The target, a pyridoxamine 5'-phosphate oxidase N-terminal domain-containing protein from an unclassified Chloroflexota bacterium: MPSAIDLSEFASRVDAARDDGCPMVLATAADGQPDVSLRGSMMVWDKDHLAFWERSFLESYDFLLRNPKVAVFYHCPPKKERQLRFYGEARAVSDPELRERIWDRVVESEKHADPDHKGVPFLIRIDRVRLARDVVQQRG

The starting design, a 73-residue minibinder: MPRRLTREEGEILIAAQDYLRENPGESLSAAELQRRHARAFGPAYAARSPDAFVELLRAAVPADPEAERRFFN

Predicted complex (target, then binder):
């Protein structure tokens, strides 16, 4: 039986992914068209949310504003970690204080790409986590 | 391939999503926007009439049942 959502269980993997050489993949879709992109800024924000800093404003940005359903994929063979798939709904963060708190936690190696903070932070509320073949966390 | 959004269209979608999250059970119609007007949506709305804002929002939202329910029902 899957446990309740608690993303803190995965924070050491997710938050280190970029610097481990394993940037996570964001999957989005709109009008039946999928898109994928690498998100070095992906992090565990709290027990219920992932967060990332959007700065490219390409297809996945457009898609997730039309359809908030996303998947986030972690795979890091050099670390011998099992694959993780996170499923949830993304939303842009408009609150200036929360925006800057998310920026402050972006991994240092990603901050150089947006020195003027022109990007948009997103929160992803996760409703299901799959570890390898098994759903290990699910919202009630 | 779905068309690209302008940055203004993206900001409008974000503002609409914020409004609906903050006002559960409501929908976006010209009549509702007239009642809630610029205070609910800030600068993205203040430059437009309710009808013009709804038209821009409809142009940005895909024509599928879930999106329609989320924004307009």
């Amino acid at each position: 039986m899957p446990s309740a959502i608690d993303l803190s269980e995965f924070a050491s993997r997710v938050d280190a992914a970029r610097d481990d050489g394993c940037p996570m993949v964001l999957a989005t879709a709109a009008d039946g068209q999928p898109d994928v992109s690498l998100r070095g800024s992906m992090m565990v924000w709290d027990k219920d949310h992932l967060a990332f800093w959007e700065r490219s404003f390409l297809e996945s940005y457009d898609f997730l504003l039309r359809n908030p359903k996303v998947a986030v994929f972690y795979h890091c063979p050099p670390k011998k970690e099992r694959q993780l798939r996170f499923y949830g709904e993304a939303r842009a963060v408009s609150d200036p204080e929360l925006r800057e708190r998310i920026w402050d936690r972006v991994v240092e190696s990603e901050k150089h790409a947006d020195p003027d903070h022109k990007g948009v932070p997103f929160l992803i509320r996760i409703d299901r986590v799959r570890l390898a073949r098994d759903v290990v966390q699910q919202r009630g | 391939m779905p068309r690209r959004l302008t940055r203004e269209e993206g900001e409008i979608l974000i503002a609409a999503q914020d409004y609906l999250r903050e006002n559960p059970g409501e929908s976006l119609s010209a009549a509702e926007l007239q009642r809630r007007h610029a205070r609910a949506f800030g600068p993205a709305y203040a430059a437009r009439s309710p009808d013009a804002f709804v038209e821009l929002l409809r142009a940005a939202v895909p024509a599928d049942p879930e999106a329609e329910r989320r924004f307009f029902n």

The site centres on a target helix carrying Asp62, Leu65 and Arg66, with Phe57 and Leu58 in the preceding loop and Arg91, Ala92 and Ser94 along a nearby strand and the loop after it. The binder lays its N-terminal loop against the target helix, while its own first helix runs across Leu65 toward the strand. All structures and effects described here are predictions from a model, and real binding may differ.

## Round 1: positions 4 and 13

Arginine 4 goes to histidine and leucine 13 to phenylalanine. Arg4 forms a salt bridge with target Asp62, hydrogen-bonds to the backbone of target Phe57 and lies against Leu58 and Glu59 there, while Leu13 rests on target Leu65. We'd expect this variant to bind more weakly than the starting design, which stays as the working design. The model cannot place it reliably. Histidine, shorter and mostly neutral, probably cannot replace arginine, though either substitution could be responsible.

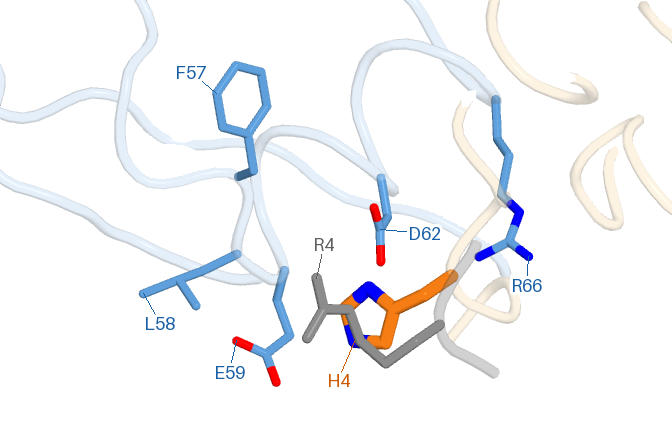
Arginine 4 to histidine near target Phe57 and Asp62, with the old side chain gray, the new one orange and target residues blue. Dashes in these pictures mark polar contacts in a single prediction; the discussion ignores those that don't recur across predictions.

## Round 2: positions 48 and 62

Arginine 48, which has no stable contact, becomes lysine, and proline 62, which leans on target Arg66, becomes arginine. The model estimates that the pair boosts binding, and both are carried forward. Neither new side chain holds on to the target, but binder Arg39 gains a salt bridge to target Asp95. Any benefit seems indirect and cannot be assigned to one substitution.

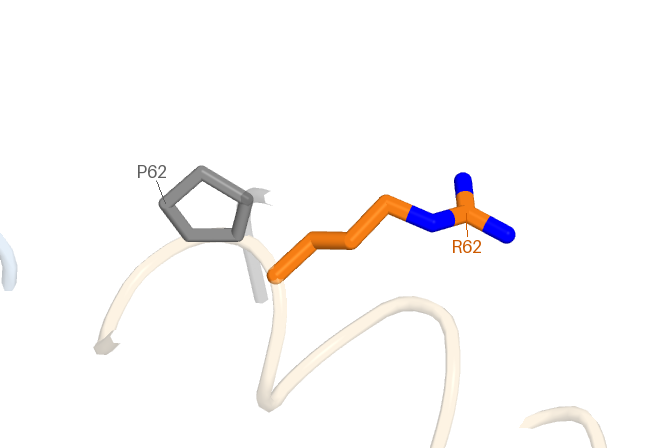
Proline 62 to arginine, with no target residue near enough to draw.

## Round 3: position 5

Leucine 5 becomes asparagine. The leucine sits against target Asp62, Leu65 and Arg66, and its backbone hydrogen-bonds to that aspartate. Judged against the working design, predicted binding is greatly diminished, and the substitution is dropped. No dependable pose emerges. Asparagine offers the same backbone, so the likely problem is a polar amide where a hydrophobic side chain covered the target helix.

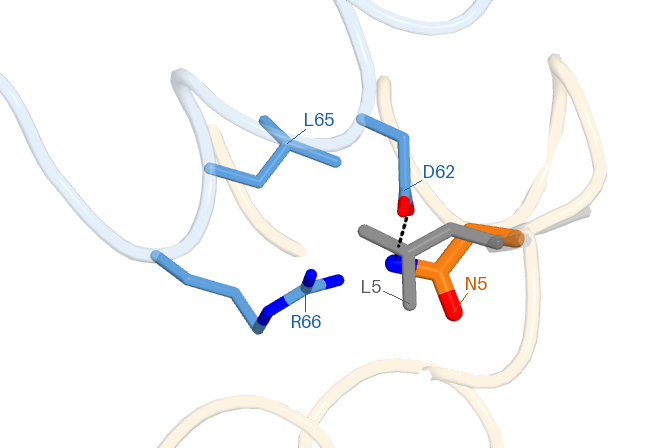
Leucine 5 to asparagine beside target Asp62, Leu65 and Arg66.

## Round 4: positions 14 and 41

Isoleucine 14 goes to tyrosine and phenylalanine 41 to isoleucine. Ile14 nestles among target Tyr61, Leu65 and Ala92, while Phe41 only grazes target Val120. Compared with the working design, the variant shows a predicted loss of affinity and is set aside.

Tyr14 hydrogen-bonds to the target backbone at Tyr61 and Leu65 and reaches target Leu64 and Phe122, while Ile41 makes no lasting contact. The binder shifts, gaining a salt bridge from its Glu11 to target Arg99, but its first two residues lose their contacts with target Ala30, Asp31 and Gln33. The ring may fit only by displacing the binder, although position 41 could also contribute.

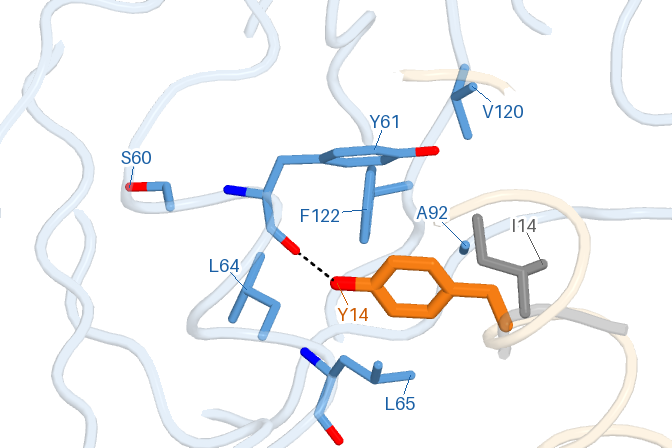
Isoleucine 14 to tyrosine among target Tyr61, Leu64, Leu65, Ala92 and Phe122.

## Round 5: positions 3 and 40

Arginine 3 becomes tryptophan and alanine 40 asparagine. Arg3 hydrogen-bonds through its backbone to target Arg66, despite their like charges, and Ala40 sits against target Ser94. The model expects binding to fall steeply, so neither is kept. The binder's placement becomes uncertain, and added bulk at either position could be the cause.

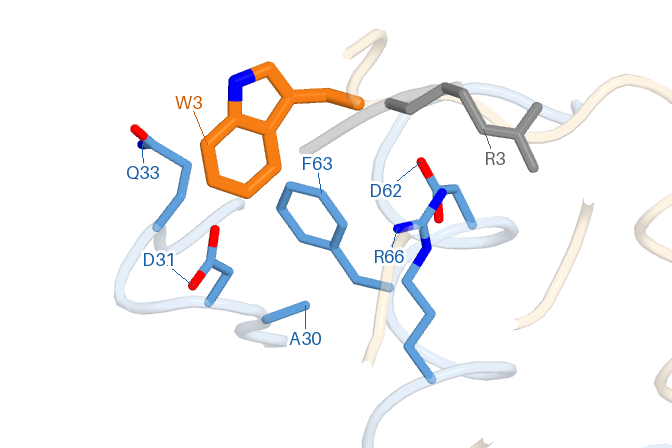
Arginine 3 to tryptophan near target Asp31, Phe63 and Arg66.

## Round 6: position 18

Aspartate 18, which hydrogen-bonds to target Ser94, goes to isoleucine. The prediction is a large regression from the working design, and the aspartate stays. There is no convincing pose. An isoleucine side chain cannot accept a hydrogen bond, which suggests that this polar contact helps locate the binder's first helix.

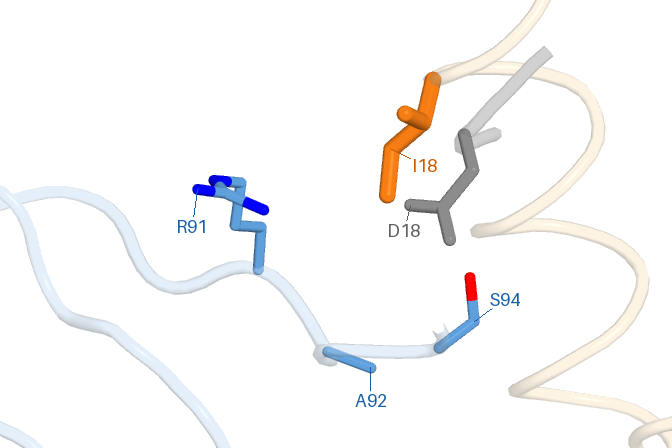
Aspartate 18 to isoleucine near target Arg91, Ala92 and Ser94.

## Round 7: positions 3 and 4

Arginine 3 becomes alanine and arginine 4 lysine. The originals engage target Arg66 and the target's Phe57 to Asp62 stretch, respectively. We'd expect much weaker binding than the working design's, and the pair is discarded. The model settles on no clear arrangement. Lysine keeps the charge but may be unable to bridge two partners as a guanidinium group can; the alanine's share is unknown.

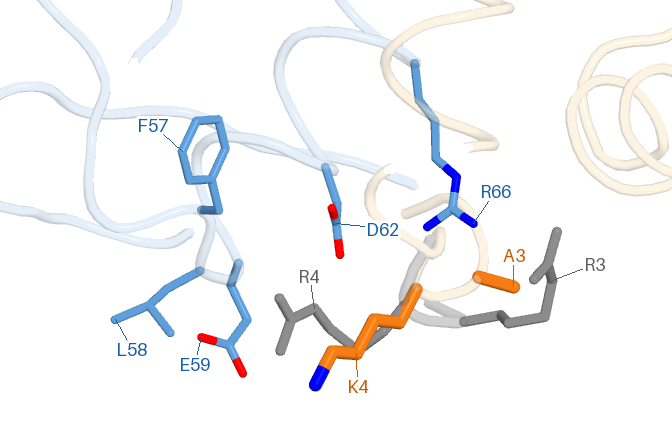
Arginine 4 to lysine and arginine 3 to alanine near target Phe57, Asp62 and Arg66.

## Round 8: position 13

Leucine 13, resting on target Leu65, becomes tryptophan. By the model's estimate this boosts binding, and it joins the working design. Trp13 covers both Leu65 and Arg66 of the target and hydrogen-bonds to the Leu65 backbone, a bond that binder Gln17 gives up. The indole probably helps by combining a broad packing surface with an NH donor, which round 1's phenylalanine lacks.

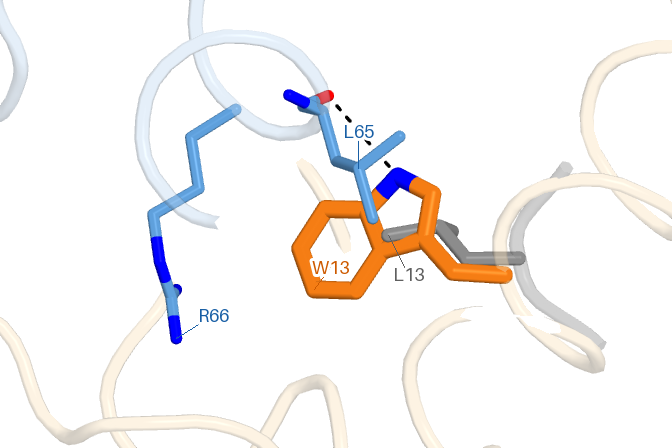
Leucine 13 to tryptophan beside target Leu65 and Arg66.

## Round 9: positions 7 and 40

Arginine 7 goes to tryptophan and alanine 40 to valine. Arg7 lies along target Phe57 and hydrogen-bonds to the backbone of target Lys118, while Ala40 meets target Ser94. Against the working design, the pair confers sharply diminished binding in the model and is left behind. It has no trustworthy pose. Tryptophan may miss the backbone bond, or valine may crowd the serine, as asparagine might have in round 5.

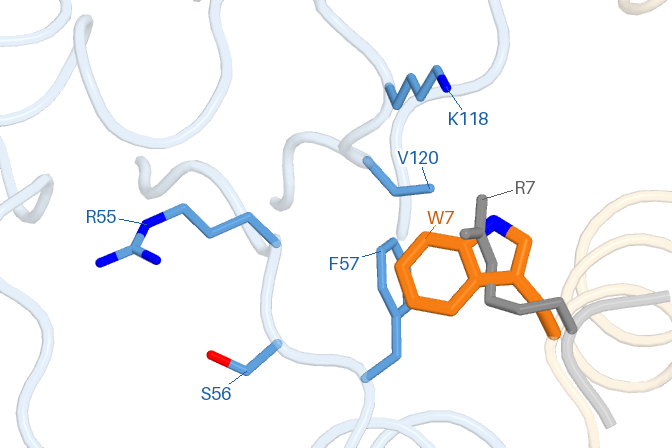
Arginine 7 to tryptophan near target Phe57, Lys118 and Val120.

## Round 10: position 10

Glycine 10, which just brushes target Tyr61 and Leu65, becomes methionine. The variant shows a large loss of predicted affinity, so glycine remains. The model cannot dock it with confidence. Most likely the helix passes so close to the target here that a long side chain has no room.

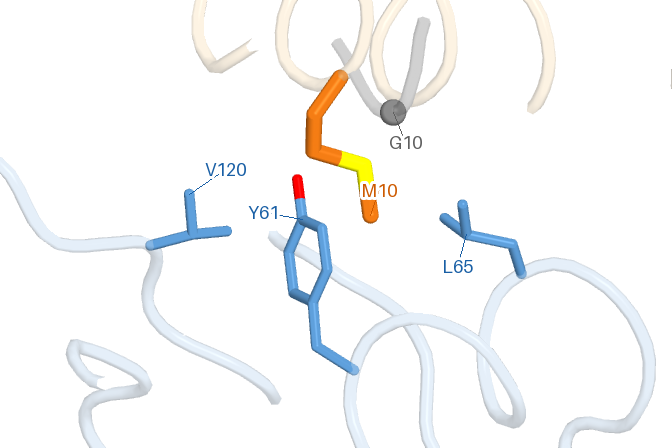
Glycine 10 to methionine facing target Tyr61, Leu65 and Val120.

## Round 11: positions 4 and 60

Arginine 4, the partner of target Asp62, becomes glutamate, and alanine 60, only lightly in contact with target Arg66, becomes leucine. The model expects binding to drop a long way, and neither is retained. No reliable complex forms. Repulsion between glutamate and target Glu59 and Asp62 is the natural explanation, though the leucine is not tested alone.

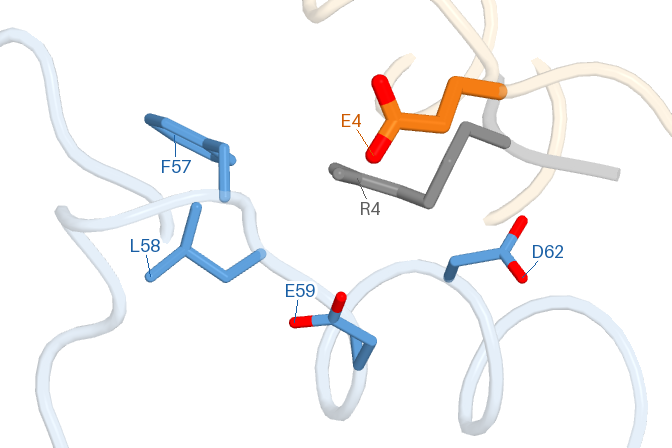
Arginine 4 to glutamate near target Phe57, Glu59 and Asp62.

## Round 12: positions 4 and 64

Arginine 4 goes to lysine and aspartate 64 to proline. Both originals form salt bridges, with target Asp62 and Arg66 respectively. This is predicted to be a major step back from the working design, which stands. The pose is again unresolved. Proline removes a charge and constrains the loop, but lysine is shared with round 7, so both substitutions are suspect.

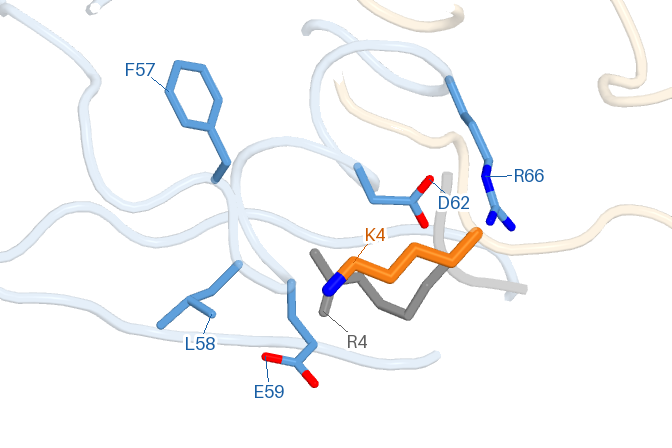
Arginine 4 to lysine near target Phe57, Asp62 and Arg66.

## Round 13: position 13

Tryptophan 13, which spans target Leu65 and Arg66 and bonds to the former's backbone, becomes isoleucine. We'd expect weaker binding than with the working design, so tryptophan stays. Ile13 hardly reaches the leucine. Binder Gln17 recovers the backbone bond, but binder Asp64 loses its salt bridge to target Arg66. A compact hydrophobe seems too short for this position.

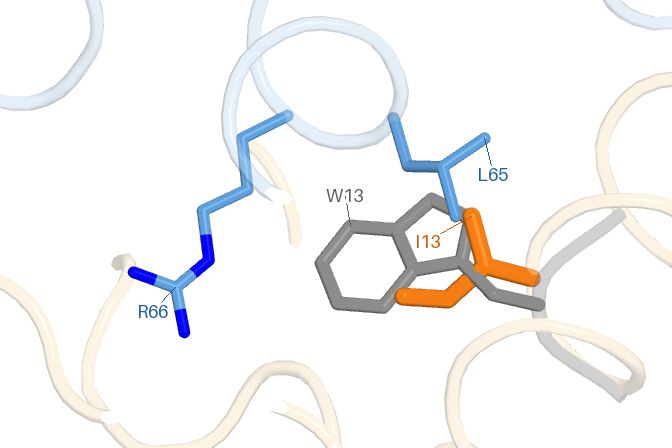
Tryptophan 13 to isoleucine beside target Leu65 and Arg66.

## Round 14: position 15

Alanine 15, with no persistent target contact, becomes valine. The model estimates improved binding, and valine is carried forward. It makes only glancing contact with target Ser94, while binder Pro2 loses touch with target Gln33. These small changes do not explain the gain.

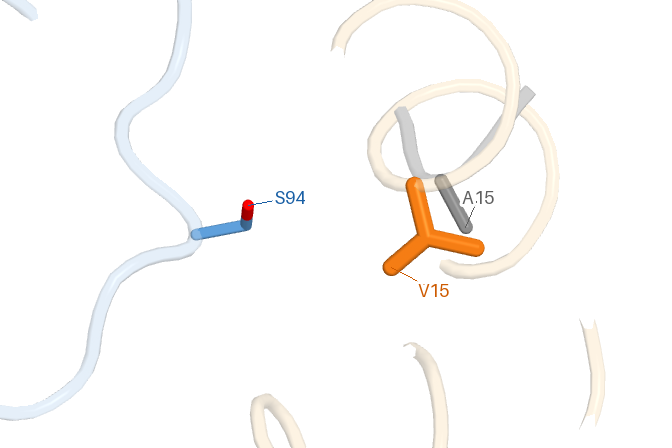
Alanine 15 to valine near target Ser94.

## Round 15: positions 3 and 64

Arginine 3 becomes lysine and aspartate 64 valine. Both originals engage target Arg66, the first through its backbone and the second by a salt bridge. Judged against the working design, modelled binding is far poorer, and the pair is dropped.

Val64 still lies against the target arginine but cannot pair with its charge. Lys3 moves to target Phe57, Leu58 and Asp62, the site normally held by binder Arg4, and binder Pro2 leaves target Ala30, Asp31 and Phe63. The loop appears to slip out of register, and either substitution could be behind it.

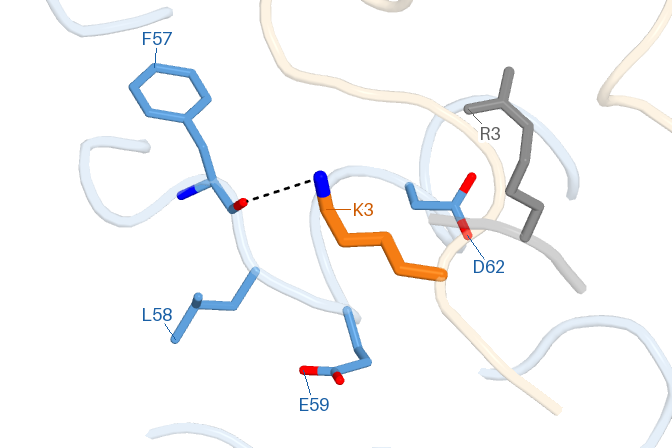
Arginine 3 to lysine near target Phe57, Leu58 and Asp62.

## Round 16: positions 56 and 64

Leucine 56, which has no regular target contact, goes to isoleucine, and aspartate 64, paired with target Arg66, to glutamate. The variant shows a predicted gain in affinity and becomes the working design. Ile56 stays off the interface, Glu64 keeps the salt bridge, and binder Arg70 adds a hydrogen bond to the backbone of target Leu65. The longer acid may let the binder's C-terminal end settle closer, though the isoleucine could matter too.

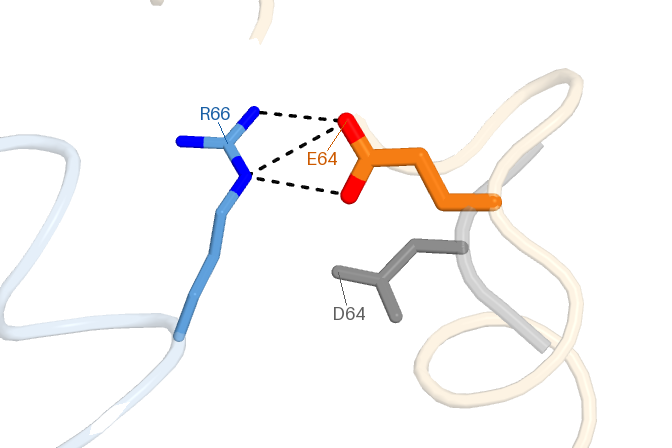
Aspartate 64 to glutamate beside target Arg66.

## Round 17: positions 2 and 14

Proline 2 becomes glutamate and isoleucine 14 leucine. Pro2 fits against target Ala30, Asp31, Phe63 and Arg66, and Ile14 against target Tyr61, Leu65 and Ala92. The model expects binding to fall sharply, so both are rejected. It finds no secure pose. Glutamate would put a like charge near target Asp31 and loosen the loop, while leucine's different branching may spoil the fit; the effects cannot be separated.

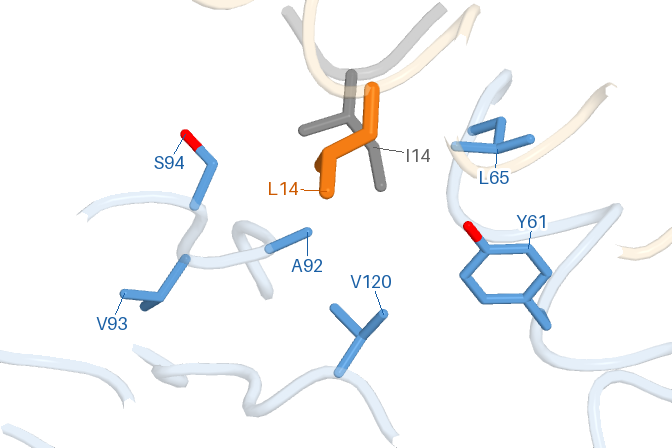
Isoleucine 14 to leucine among target Tyr61, Leu65 and Ala92.

## Round 18: position 13

Tryptophan 13, lying over target Leu65 and Arg66, goes to tyrosine. The prediction is a regression from the working design, and tryptophan is retained. Tyr13 touches only the leucine and makes no backbone bond. Binder Gln17 regains that bond, while binder Arg70 loses its own. An aromatic ring alone seems insufficient without the indole's breadth and well-placed donor.

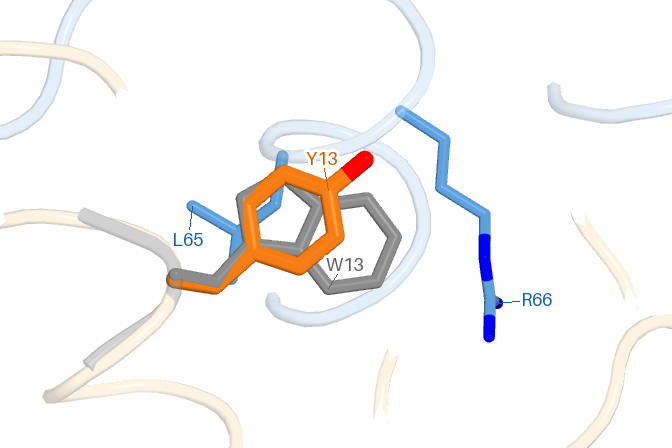
Tryptophan 13 to tyrosine beside target Leu65 and Arg66.

## Round 19: position 39

Arginine 39, which forms a salt bridge with target Asp95 and lies against target Pro96, becomes leucine. We'd expect weaker binding than the working design's, so arginine stays. Leu39 scarcely meets the proline and has no charge for the aspartate, suggesting that the ion pair gained in round 2 contributes.

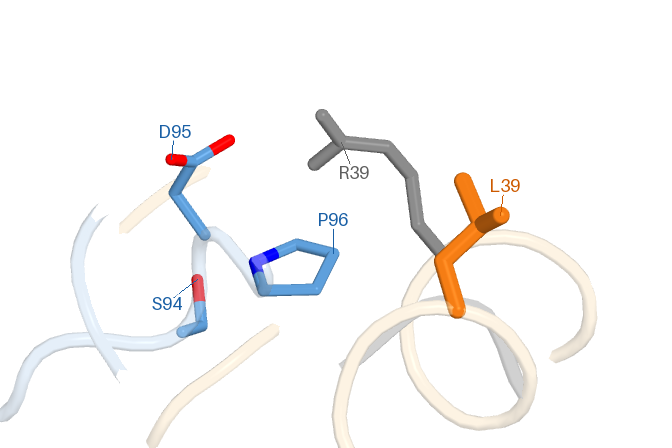
Arginine 39 to leucine near target Ser94, Asp95 and Pro96.

## The final design

The best design overall is the one from round 16: MPRRLTREEGEIWIVAQDYLRENPGESLSAAELQRRHARAFGPAYAAKSPDAFVEILRAAVRAEPEAERRFFN

It carries tryptophan 13, valine 15, lysine 48, isoleucine 56, arginine 62 and glutamate 64. Its interface is modelled with confidence, and its predicted binding is far better than the starting design's.

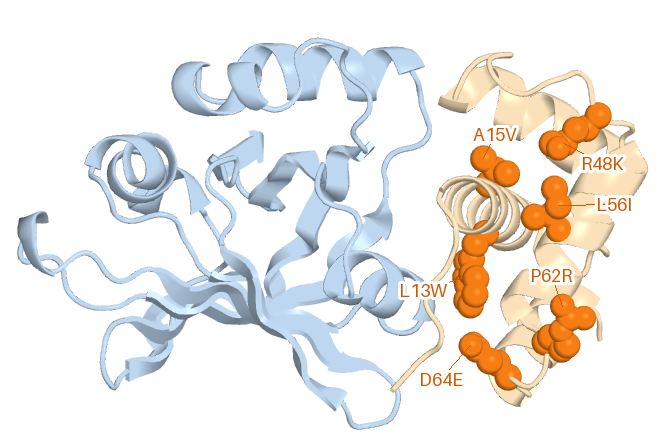
The final complex, with the target pale blue, the binder pale orange and side chains that differ from the start as orange spheres.

## What the target wants

Around target Tyr61, Leu65 and Arg66, the predictions favor closely fitted hydrophobic packing: leucine at binder position 5, glycine at 10 to leave room, and tryptophan at 13 to combine coverage with a backbone hydrogen bond. Around that patch they favor polar partners, with binder Asp18 meeting target Ser94 and binder Arg39 meeting target Asp95. Valine is preferred to alanine at binder position 15, for unclear reasons.

Paired substitutions give less certain support for arginine at binder position 4 facing target Asp62, for an acid at 64 facing target Arg66, and for keeping binder Pro2, Arg3, Arg7, Ile14 and Ala40.

The predictions argue against a polar amide at binder position 5, bulk at 10, smaller side chains at 13, and hydrophobic replacements at 18 or 39. Extra contacts may also be a poor trade if they pull the binder's N-terminal loop out of place.